# Nanobody variants against an actinomycete carboxymuconolactone decarboxylase-like domain-containing protein

Target sequence: MNAEYARIPQIPQESTELLRRVVPPPNRPPLLYLAMAANPAVLRAYVEGPILGLHGLLHTGQLPADERELCILRVTARCRAEHEWGVHVAYFGKTSGLSSVQVAATVLGESVEQPWTPRQRAIVTVADAMVDLRELTDTELAEIDGVLSVATRTEIVAIAAQYLGISATCRALGLPPEPGAPRFPDAVSN

Starting nanobody, numbered sequentially along the chain: QVQLQESGGGLVQAGGSLRLSCAASGNINSNLQMGWYRQAPGKEREFVASINNDGDANYADSVKGRFTISRDNAKNTVYLQMNSLKPEDTAVYYCAVMINPLVFPGGIVAYWGQGTQVTVSS

Computed backbone of the complex, before any changes:
């Protein structure tokens, strides 16, 4: 998908009007929005949706920023959705409270020493089970029951499910990294 | 649901000052930016100023040095002090809550206020 502004006239007028309202000049729309804009109903669904939309759960939920972003970074890393992982590191890595070691560990996983508190480990366990589309084991449930309430787990599952979908979308559309967004860390090369 | 209520607009002579306020009600994530846009008749809405929760501010070039944005996090209220006003500052001023800081300087607008009219007479 080519996301250059020079191709905006190929975007339906309804999409152009929506983008102008939510991203007024001089700002440029995110590449994901530009990709969705070919279909105004799809763009509107992303912009106005109940979870990922501008007014949705991602921005109004009860998860602390570090836990929300840990879930998102782990799901996107496991799905190899570098575009979306990088966007979230750029936007929320500094303000979420996650350390650079923790951010890198979302990608490098078992290749590095695990930097998780018990609560963070539980979040990673849920995210990994979501990516694998599997049930939690009895051992995993014991870990989770001690540190995550049902209400918190429900929000984590909802966010993880949406970022599975976004990860698939970003990969299927071949979205390039946003300008200035971090890339996946590489444990074996420089 | 977030609702934004602007106040402080009005008629002022060139060279004068106004202070706009915008109070946000509802559940706002404290990491969101707040700010101001304006729209003159027949023109596109344009960015004026933004401020994050830490107090870092950004300004459009046309208002730098004349306008100052500030924020009271306890009240979820943002202020725009407008000094040395010019007739070209005449516009409806909209409060905004913004997400996605990679879209600089103002981000993606999640919520708009209803607007307050500022008229600068010569």
């Amino acid at each position: 998908m080519n996301a250059e502004y020079a191709r905006i006239p190929q975007i339906p007028q309804e999409s152009t009007e929506l983008l102008r309202r939510v991203v007024p000049p001089p700002n440029r729309p995110p590449l994901l929005y530009l990709a969705m804009a070919a279909n105004p109903a799809v763009l509107r669904a992303y912009v106005e949706g109940p979870i990922l939309g501008l007014h949705g759960l991602l921005h109004t939920g009860q998860l602390p920023a570090d836990e929300r972003e840990l879930c998102i970074l782990r799901v996107t890393a496991r799905c190899r959705a570098e575009h979306e992982w990088g966007v979230h590191v750029a936007y929320f890595g500094k303000t979420s409270g996650l350390s650079s070691v923790q951010v890198a560990a979302t990608v490098l996983g078992e290749s590095v020493e695990q930097p998780w508190t018990p609560r963070q480990r539980a979040i990673v366990t849920v995210a990994d089970a979501m990516v694998d589309l599997r049930e939690l084991t009895d051992t995993e449930l014991a870990e989770i029951d001690g540190v995550l309430s049902v209400a918190t787990r429900t929000e984590i599952v909802a966010i993880a499910a949406q970022y599975l979908g976004i990860s698939a979308t970003c990969r299927a559309l071949g979205l390039p990294p946003e300008p200035g967004a971090p890339r996946f860390p590489d444990a074996v090369s420089n | 649901q977030v609702q934004l209520q602007e106040s402080g607009g009005g008629l002022v002579q060139a060279g004068g000052s106004l202070r706009l306020s915008c109070a946000a009600s509802g559940n706002i994530n404290s990491n969101l930016q707040m700010g101001w846009y304006r729209q003159a008749p027949g023109k596109e809405r344009e960015f004026v100023a933004s401020i994050n929760n830490d107090g870092d501010a950004n300004y459009a070039d046309s208002v730098k040095g004349r306008f100052t944005i500030s924020r009271d996090n306890a009240k979820n209220t943002v202020y725009l002090q407008m000094n040395s006003l010019k007739p070209e500052d005449t516009a409806v001023y909209y409060c905004a809550v913004m997400i996605n800081p990679l879209v600089f300087p103002g981000g993606i607008v999640a919520y708009w206020g209803q607007g307050t009219q500022v008229t600068v007479s010569s």

All structures and binding effects here are a model's plausible guesses, and none was measured.

## CDR3 and the target's P26–R28 loop

The first variant, V103T with F104G, was predicted to improve binding and became the incumbent. In CDR3, V103 had grazed target N27, R28 and Y91, and F104 had grazed N27. T103 only brushed N27, G104 made no lasting contact, and binder N100 loosened from target Y91. These contacts did not explain the gain.

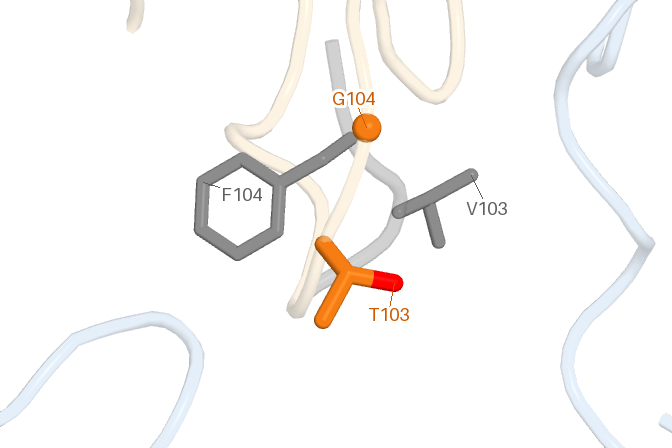
V103T and F104G, with old side chains gray and new ones orange; target residues, blue in close-ups, are too distant to appear. Throughout, dashed lines are the polar contacts of just the one model drawn; only those that persist from model to model count as bonds in the text.

P105Y with G106L gave a much poorer predicted binder. P105 had rested on target P26 and hydrogen-bonded through its backbone to N27. L106 took over those contacts, while Y105 reached target R28 and E178. Replacing a rigid proline and a flexible glycine may have disturbed the turn.

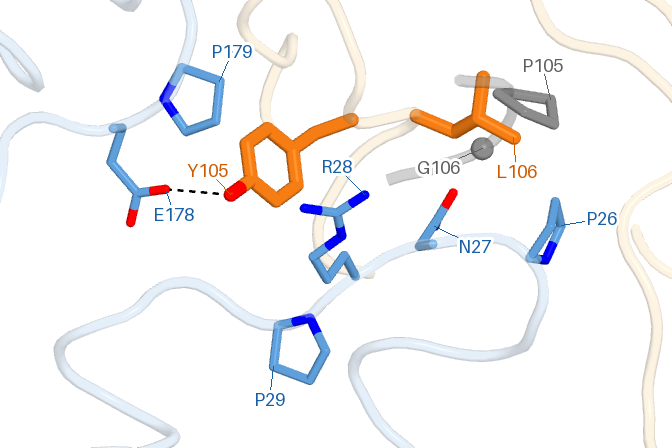
P105Y and G106L near target P26, N27, R28 and E178.

N29I with I108Y was expected to hurt. In CDR1, I29 kept the asparagine's contact with target H59 and added T60. In CDR3, Y108 met the same nonpolar target residues as isoleucine, V23, P30 and L54, so the contacts left the decline unexplained.

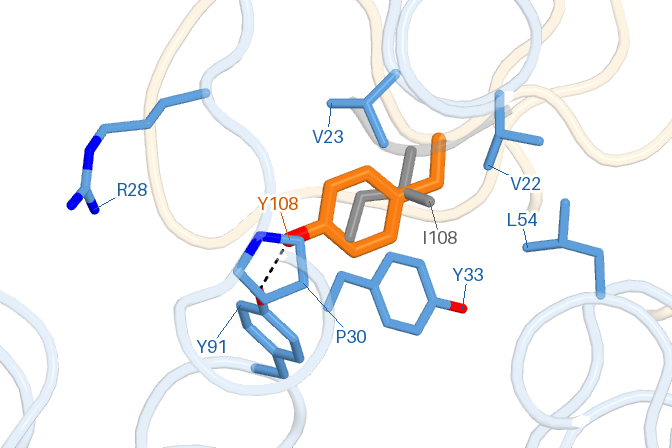
I108Y among target V23, P30 and L54.

G106R with A110F was computed to be strongly unfavorable, and the complex could not be modelled reliably. G106 had skimmed target N27, while A110 had lain against target L54 with a backbone hydrogen bond to H55. Neither substitution could be blamed alone.

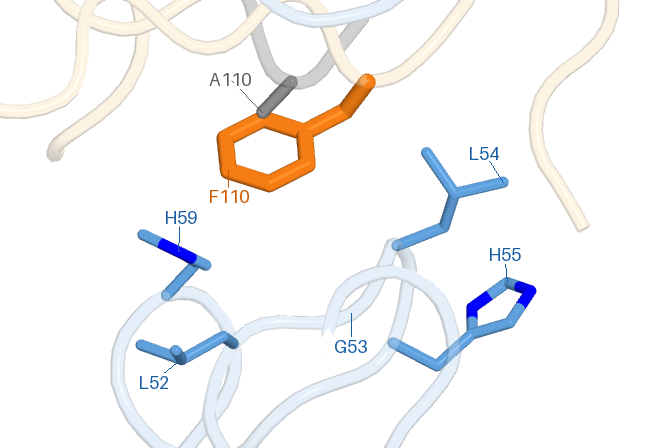
A110F beside target L54, H55 and H59.

P101I with G107V was predicted to impair binding severely. P101 had lightly touched target N27 and Y91, whereas I101 met P30. V107 lost the glycine's backbone hydrogen bond to target N27. The nanobody shifted, moving its L102 from target Y91 toward L58, H88 and F92, and pulling its P105 and I108 off target P26 and P30.

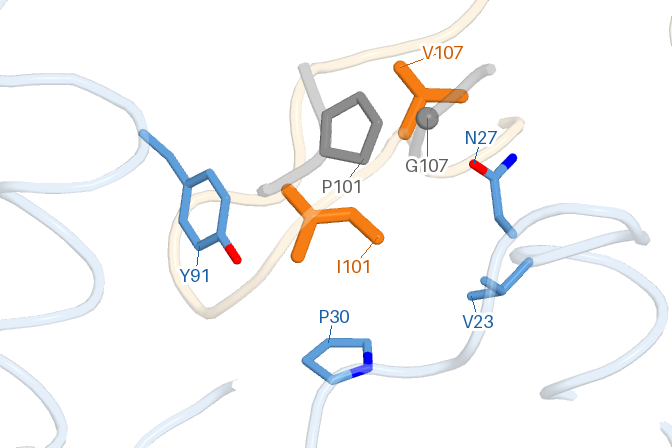
P101I and G107V near target V23, N27, P30 and Y91.

G107M with A110N also made a far poorer predicted binder. M107 kept the backbone bond to target N27, and N110 hydrogen-bonded to target L54 and H55. Yet the pose moved, again costing binder L102, P105 and I108 their contacts with target Y91, P26 and P30. Local hydrogen bonds apparently could not compensate.

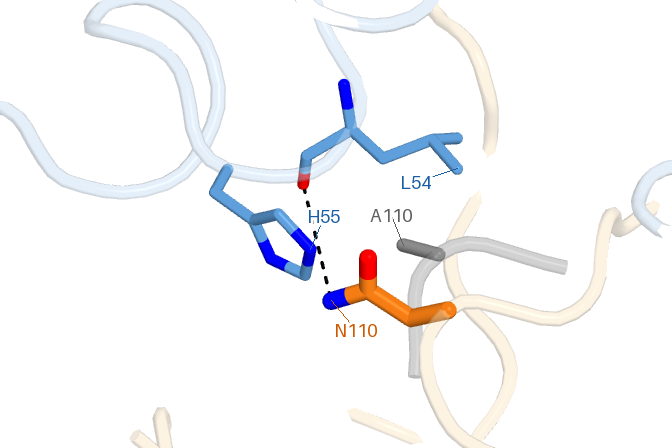
A110N next to target L54 and H55.

G107Q with I108K was expected to hurt badly, and left no trustworthy pose. Besides replacing the glycine bonded to target N27, it put a charge where isoleucine had nestled among target V23, P30 and L54, plausibly a poor match for that greasy patch.

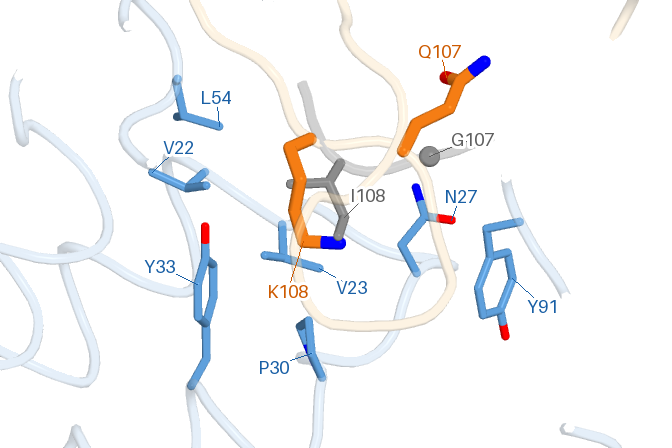
G107Q and I108K near target V23, N27, P30 and L54.

## Around target Y91 and the middle of CDR3

N100I with L102D left predicted binding essentially unchanged, and the incumbent stayed. I100 lost the asparagine's faint contact with target Y91. L102 had lain against target A90, Y91 and E178, but D102 only grazed Y91. Binder G107 and I108 also let go of target N27 and L54. Why these losses cost so little was unclear.

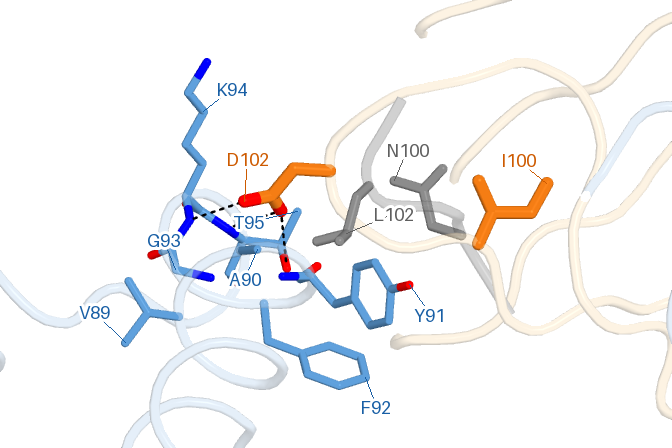
N100I and L102D near target A90, Y91 and F92.

N31L with G106Y was computed to be unfavorable. Leucine could not keep the hydrogen bond from CDR1's N31 to target T95, and Y106, like glycine, merely brushed target N27. Binder P105 left target P26. These losses presumably outweighed new contacts from binder P101 and V109 to target Y91 and V22.

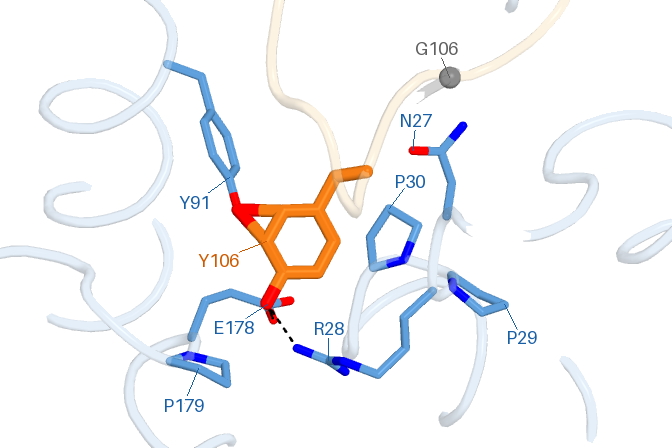
G106Y near target N27, R28 and P30.

For G107F with A110L, the prediction was a large loss of binding, with no dependable pose. Both enlarged small residues whose backbones had bonded to the target, at N27 and H55 respectively, and this pair alone could not separate their effects.

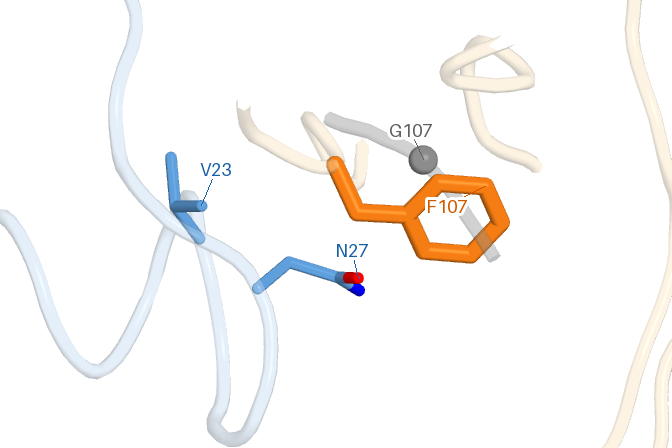
G107F beside target V23 and N27.

G106A with G107S was predicted to impair binding greatly, again without a credible pose. Even these small side chains beside target N27 were not accommodated together, suggesting that the loop needed glycine's compactness or backbone freedom at one or both positions.

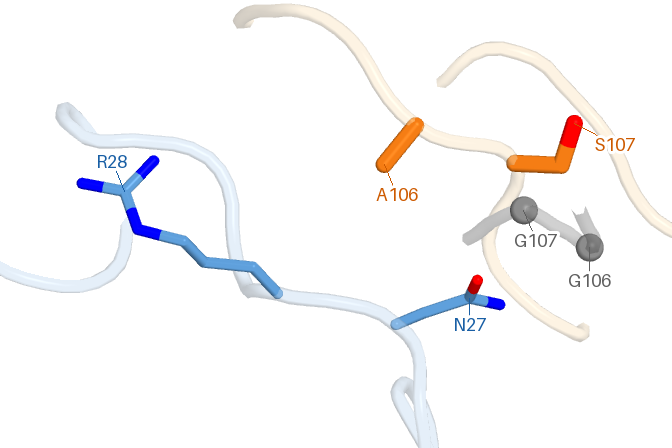
G106A and G107S near target N27 and R28.

## Target H59 and both flanks of the interface

P101G with A110L produced a better predicted binder, which became the incumbent. G101 grazed target N27 and Y91 as proline had, while L110 exchanged alanine's contacts with target L54 and H55 for packing against H59. Binder G107 lost its bond to target N27, but the T103 and G104 backbones now bonded there, and T103 also bonded to the backbone of target R28. Added flexibility may have let the loop resettle. Since A110L was accepted here, G107F looked the likelier cause of the earlier loss.

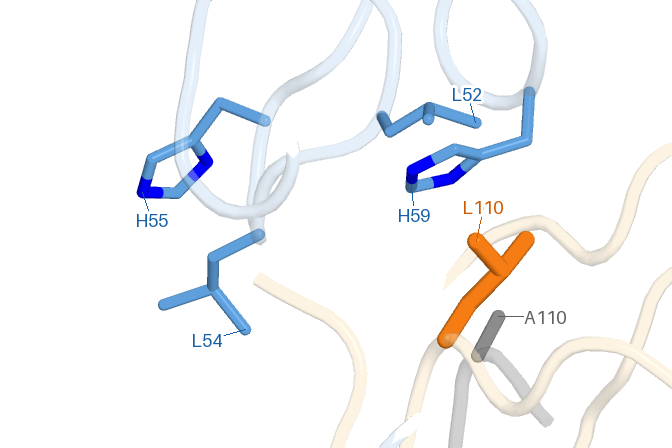
A110L near target L54, H55 and H59.

N29Q with N100F was expected to hurt. Q29 and F100 turned glancing contacts into firmer packing against target H59 and Y91, respectively. However, binder N31 left target F92 and binder Y111 lost its hydrogen bond to target H59, which may have been the greater cost.

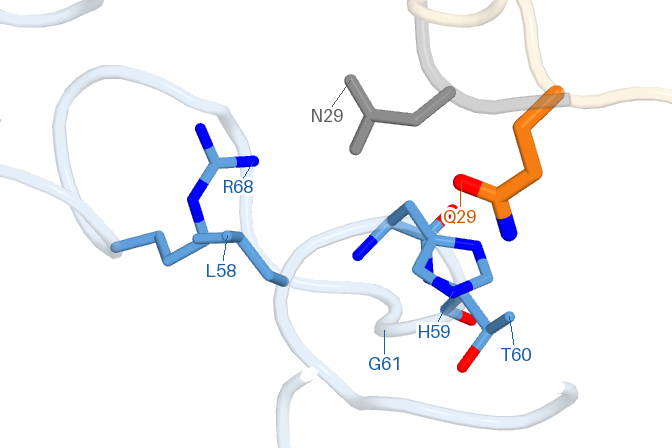
N29Q near target H59, T60 and R68.

G107S with Y111W was computed to be highly unfavorable. Y111 had packed against and hydrogen-bonded to target L54 and H59, whereas W111 turned to H55 and T60. S107, like glycine, touched the target only lightly, but binder T103 and G104 lost their backbone bonds to target N27, and P105 left target P26. That loosened grip offered a plausible explanation.

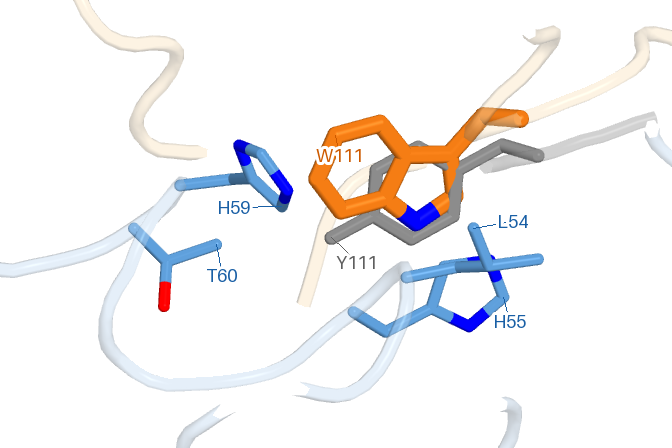
Y111W among target L54, H55, H59 and T60.

G101R with T103S gave a poorer predicted binder. R101 gained a salt bridge to target E84 and contact with F92. S103, however, lost threonine's hold on target N27 and R28 and only brushed Y91, while binder I99 and L102 came away from target Y91. The charge pair seemingly did not repay these losses.

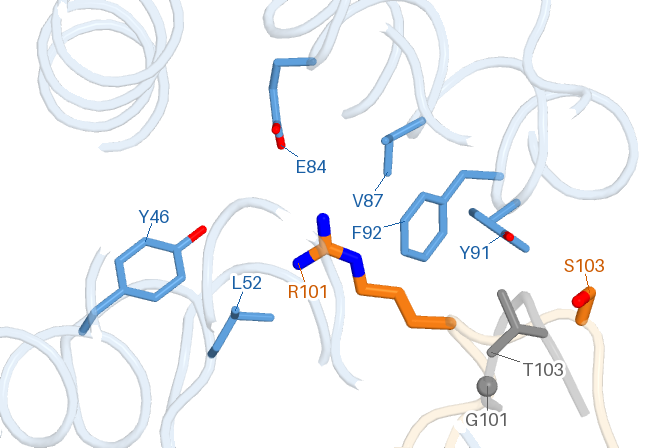
G101R and T103S near target E84, Y91 and F92.

N29H with G106Y was predicted to impair binding sharply. Both sites had made only light contact; now H29 bonded to the backbone of target H59 and T60, and Y106 engaged target N27. But the pose shifted, separating binder N31 from target F92 and I99 from target Y91, and breaking the backbone bond from binder T103 to target N27.

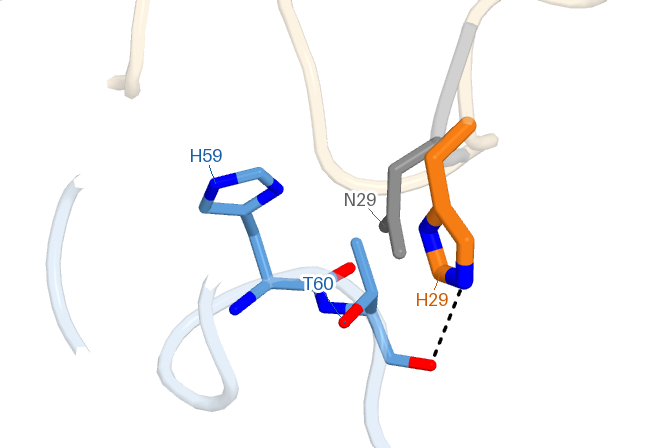
N29H beside target H59 and T60.

T103V with G104E was expected to hurt considerably. Valine, similar to threonine in shape but lacking its hydroxyl, lost the bonds to target N27 and R28 and just grazed P179. E104 kept the backbone bond to target N27 and leaned on P26, which binder P105 vacated. Together with the first variant, this supported the threonine–glycine pair.

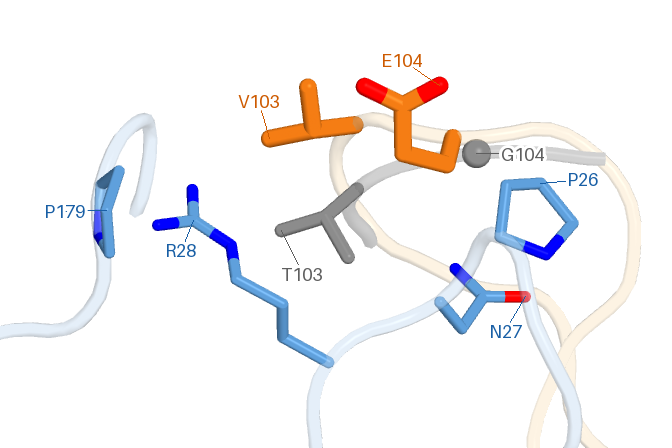
T103V and G104E near target P26, N27, R28 and P179.

N29D with L102F was computed to be favorable and was kept. N29 had only skimmed target L58, H59 and R68, whereas the negatively charged D29 formed a salt bridge with R68. F102 retained leucine's contacts with target A90 and Y91, and its larger ring also reached V87, E178 and A181. Either substitution, or both, could have supplied the gain.

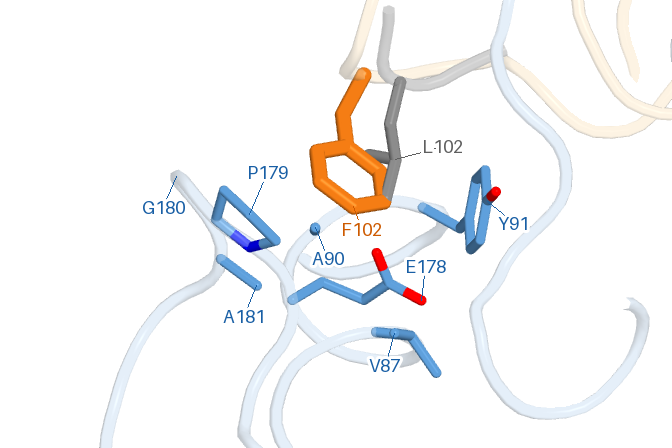
L102F among target V87, A90, Y91, E178 and A181.

## The whole interface

That last variant was the best overall, carrying N29D, P101G, L102F, V103T, F104G and A110L. It was a far better predicted binder than the start, with a confidently modelled interface.

Final nanobody: QVQLQESGGGLVQAGGSLRLSCAASGNIDSNLQMGWYRQAPGKEREFVASINNDGDANYADSVKGRFTISRDNAKNTVYLQMNSLKPEDTAVYYCAVMINGFTGPGGIVLYWGQGTQVTVSS

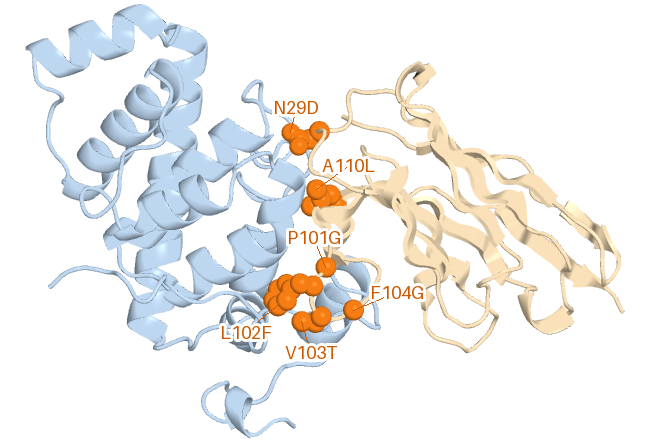
The final complex, with the target pale blue, the binder pale orange and side chains differing from the start as orange spheres.

Substitutions came in pairs, so preferences at single positions remain inferences. The predictions favor a CDR3 that follows the target's P26–R28 loop with T103, G104 and P105, supported by a flexible G101. They favor nonpolar side chains nearby: I99 against target Y91 and F92, an aromatic F102 by target V87, A90 and Y91, I108 by target V23, Y33 and Y91, and L110 against target H59, where binder Y111 also hydrogen-bonds.

In CDR1, they favor an acidic residue at 29 facing target R68 and a polar N31 bonding to target T95 and S96. Binder Y37, V109 and W112 against target P24, and the salt bridge from binder E44 to target R20, were present at both start and finish but were never varied.

The predictions argue most consistently against replacing binder G106 or G107, since every variant that did so fared worse. They also discourage a charge at binder 108, and new local contacts that come at the expense of the hold on target P26–R28 and Y91.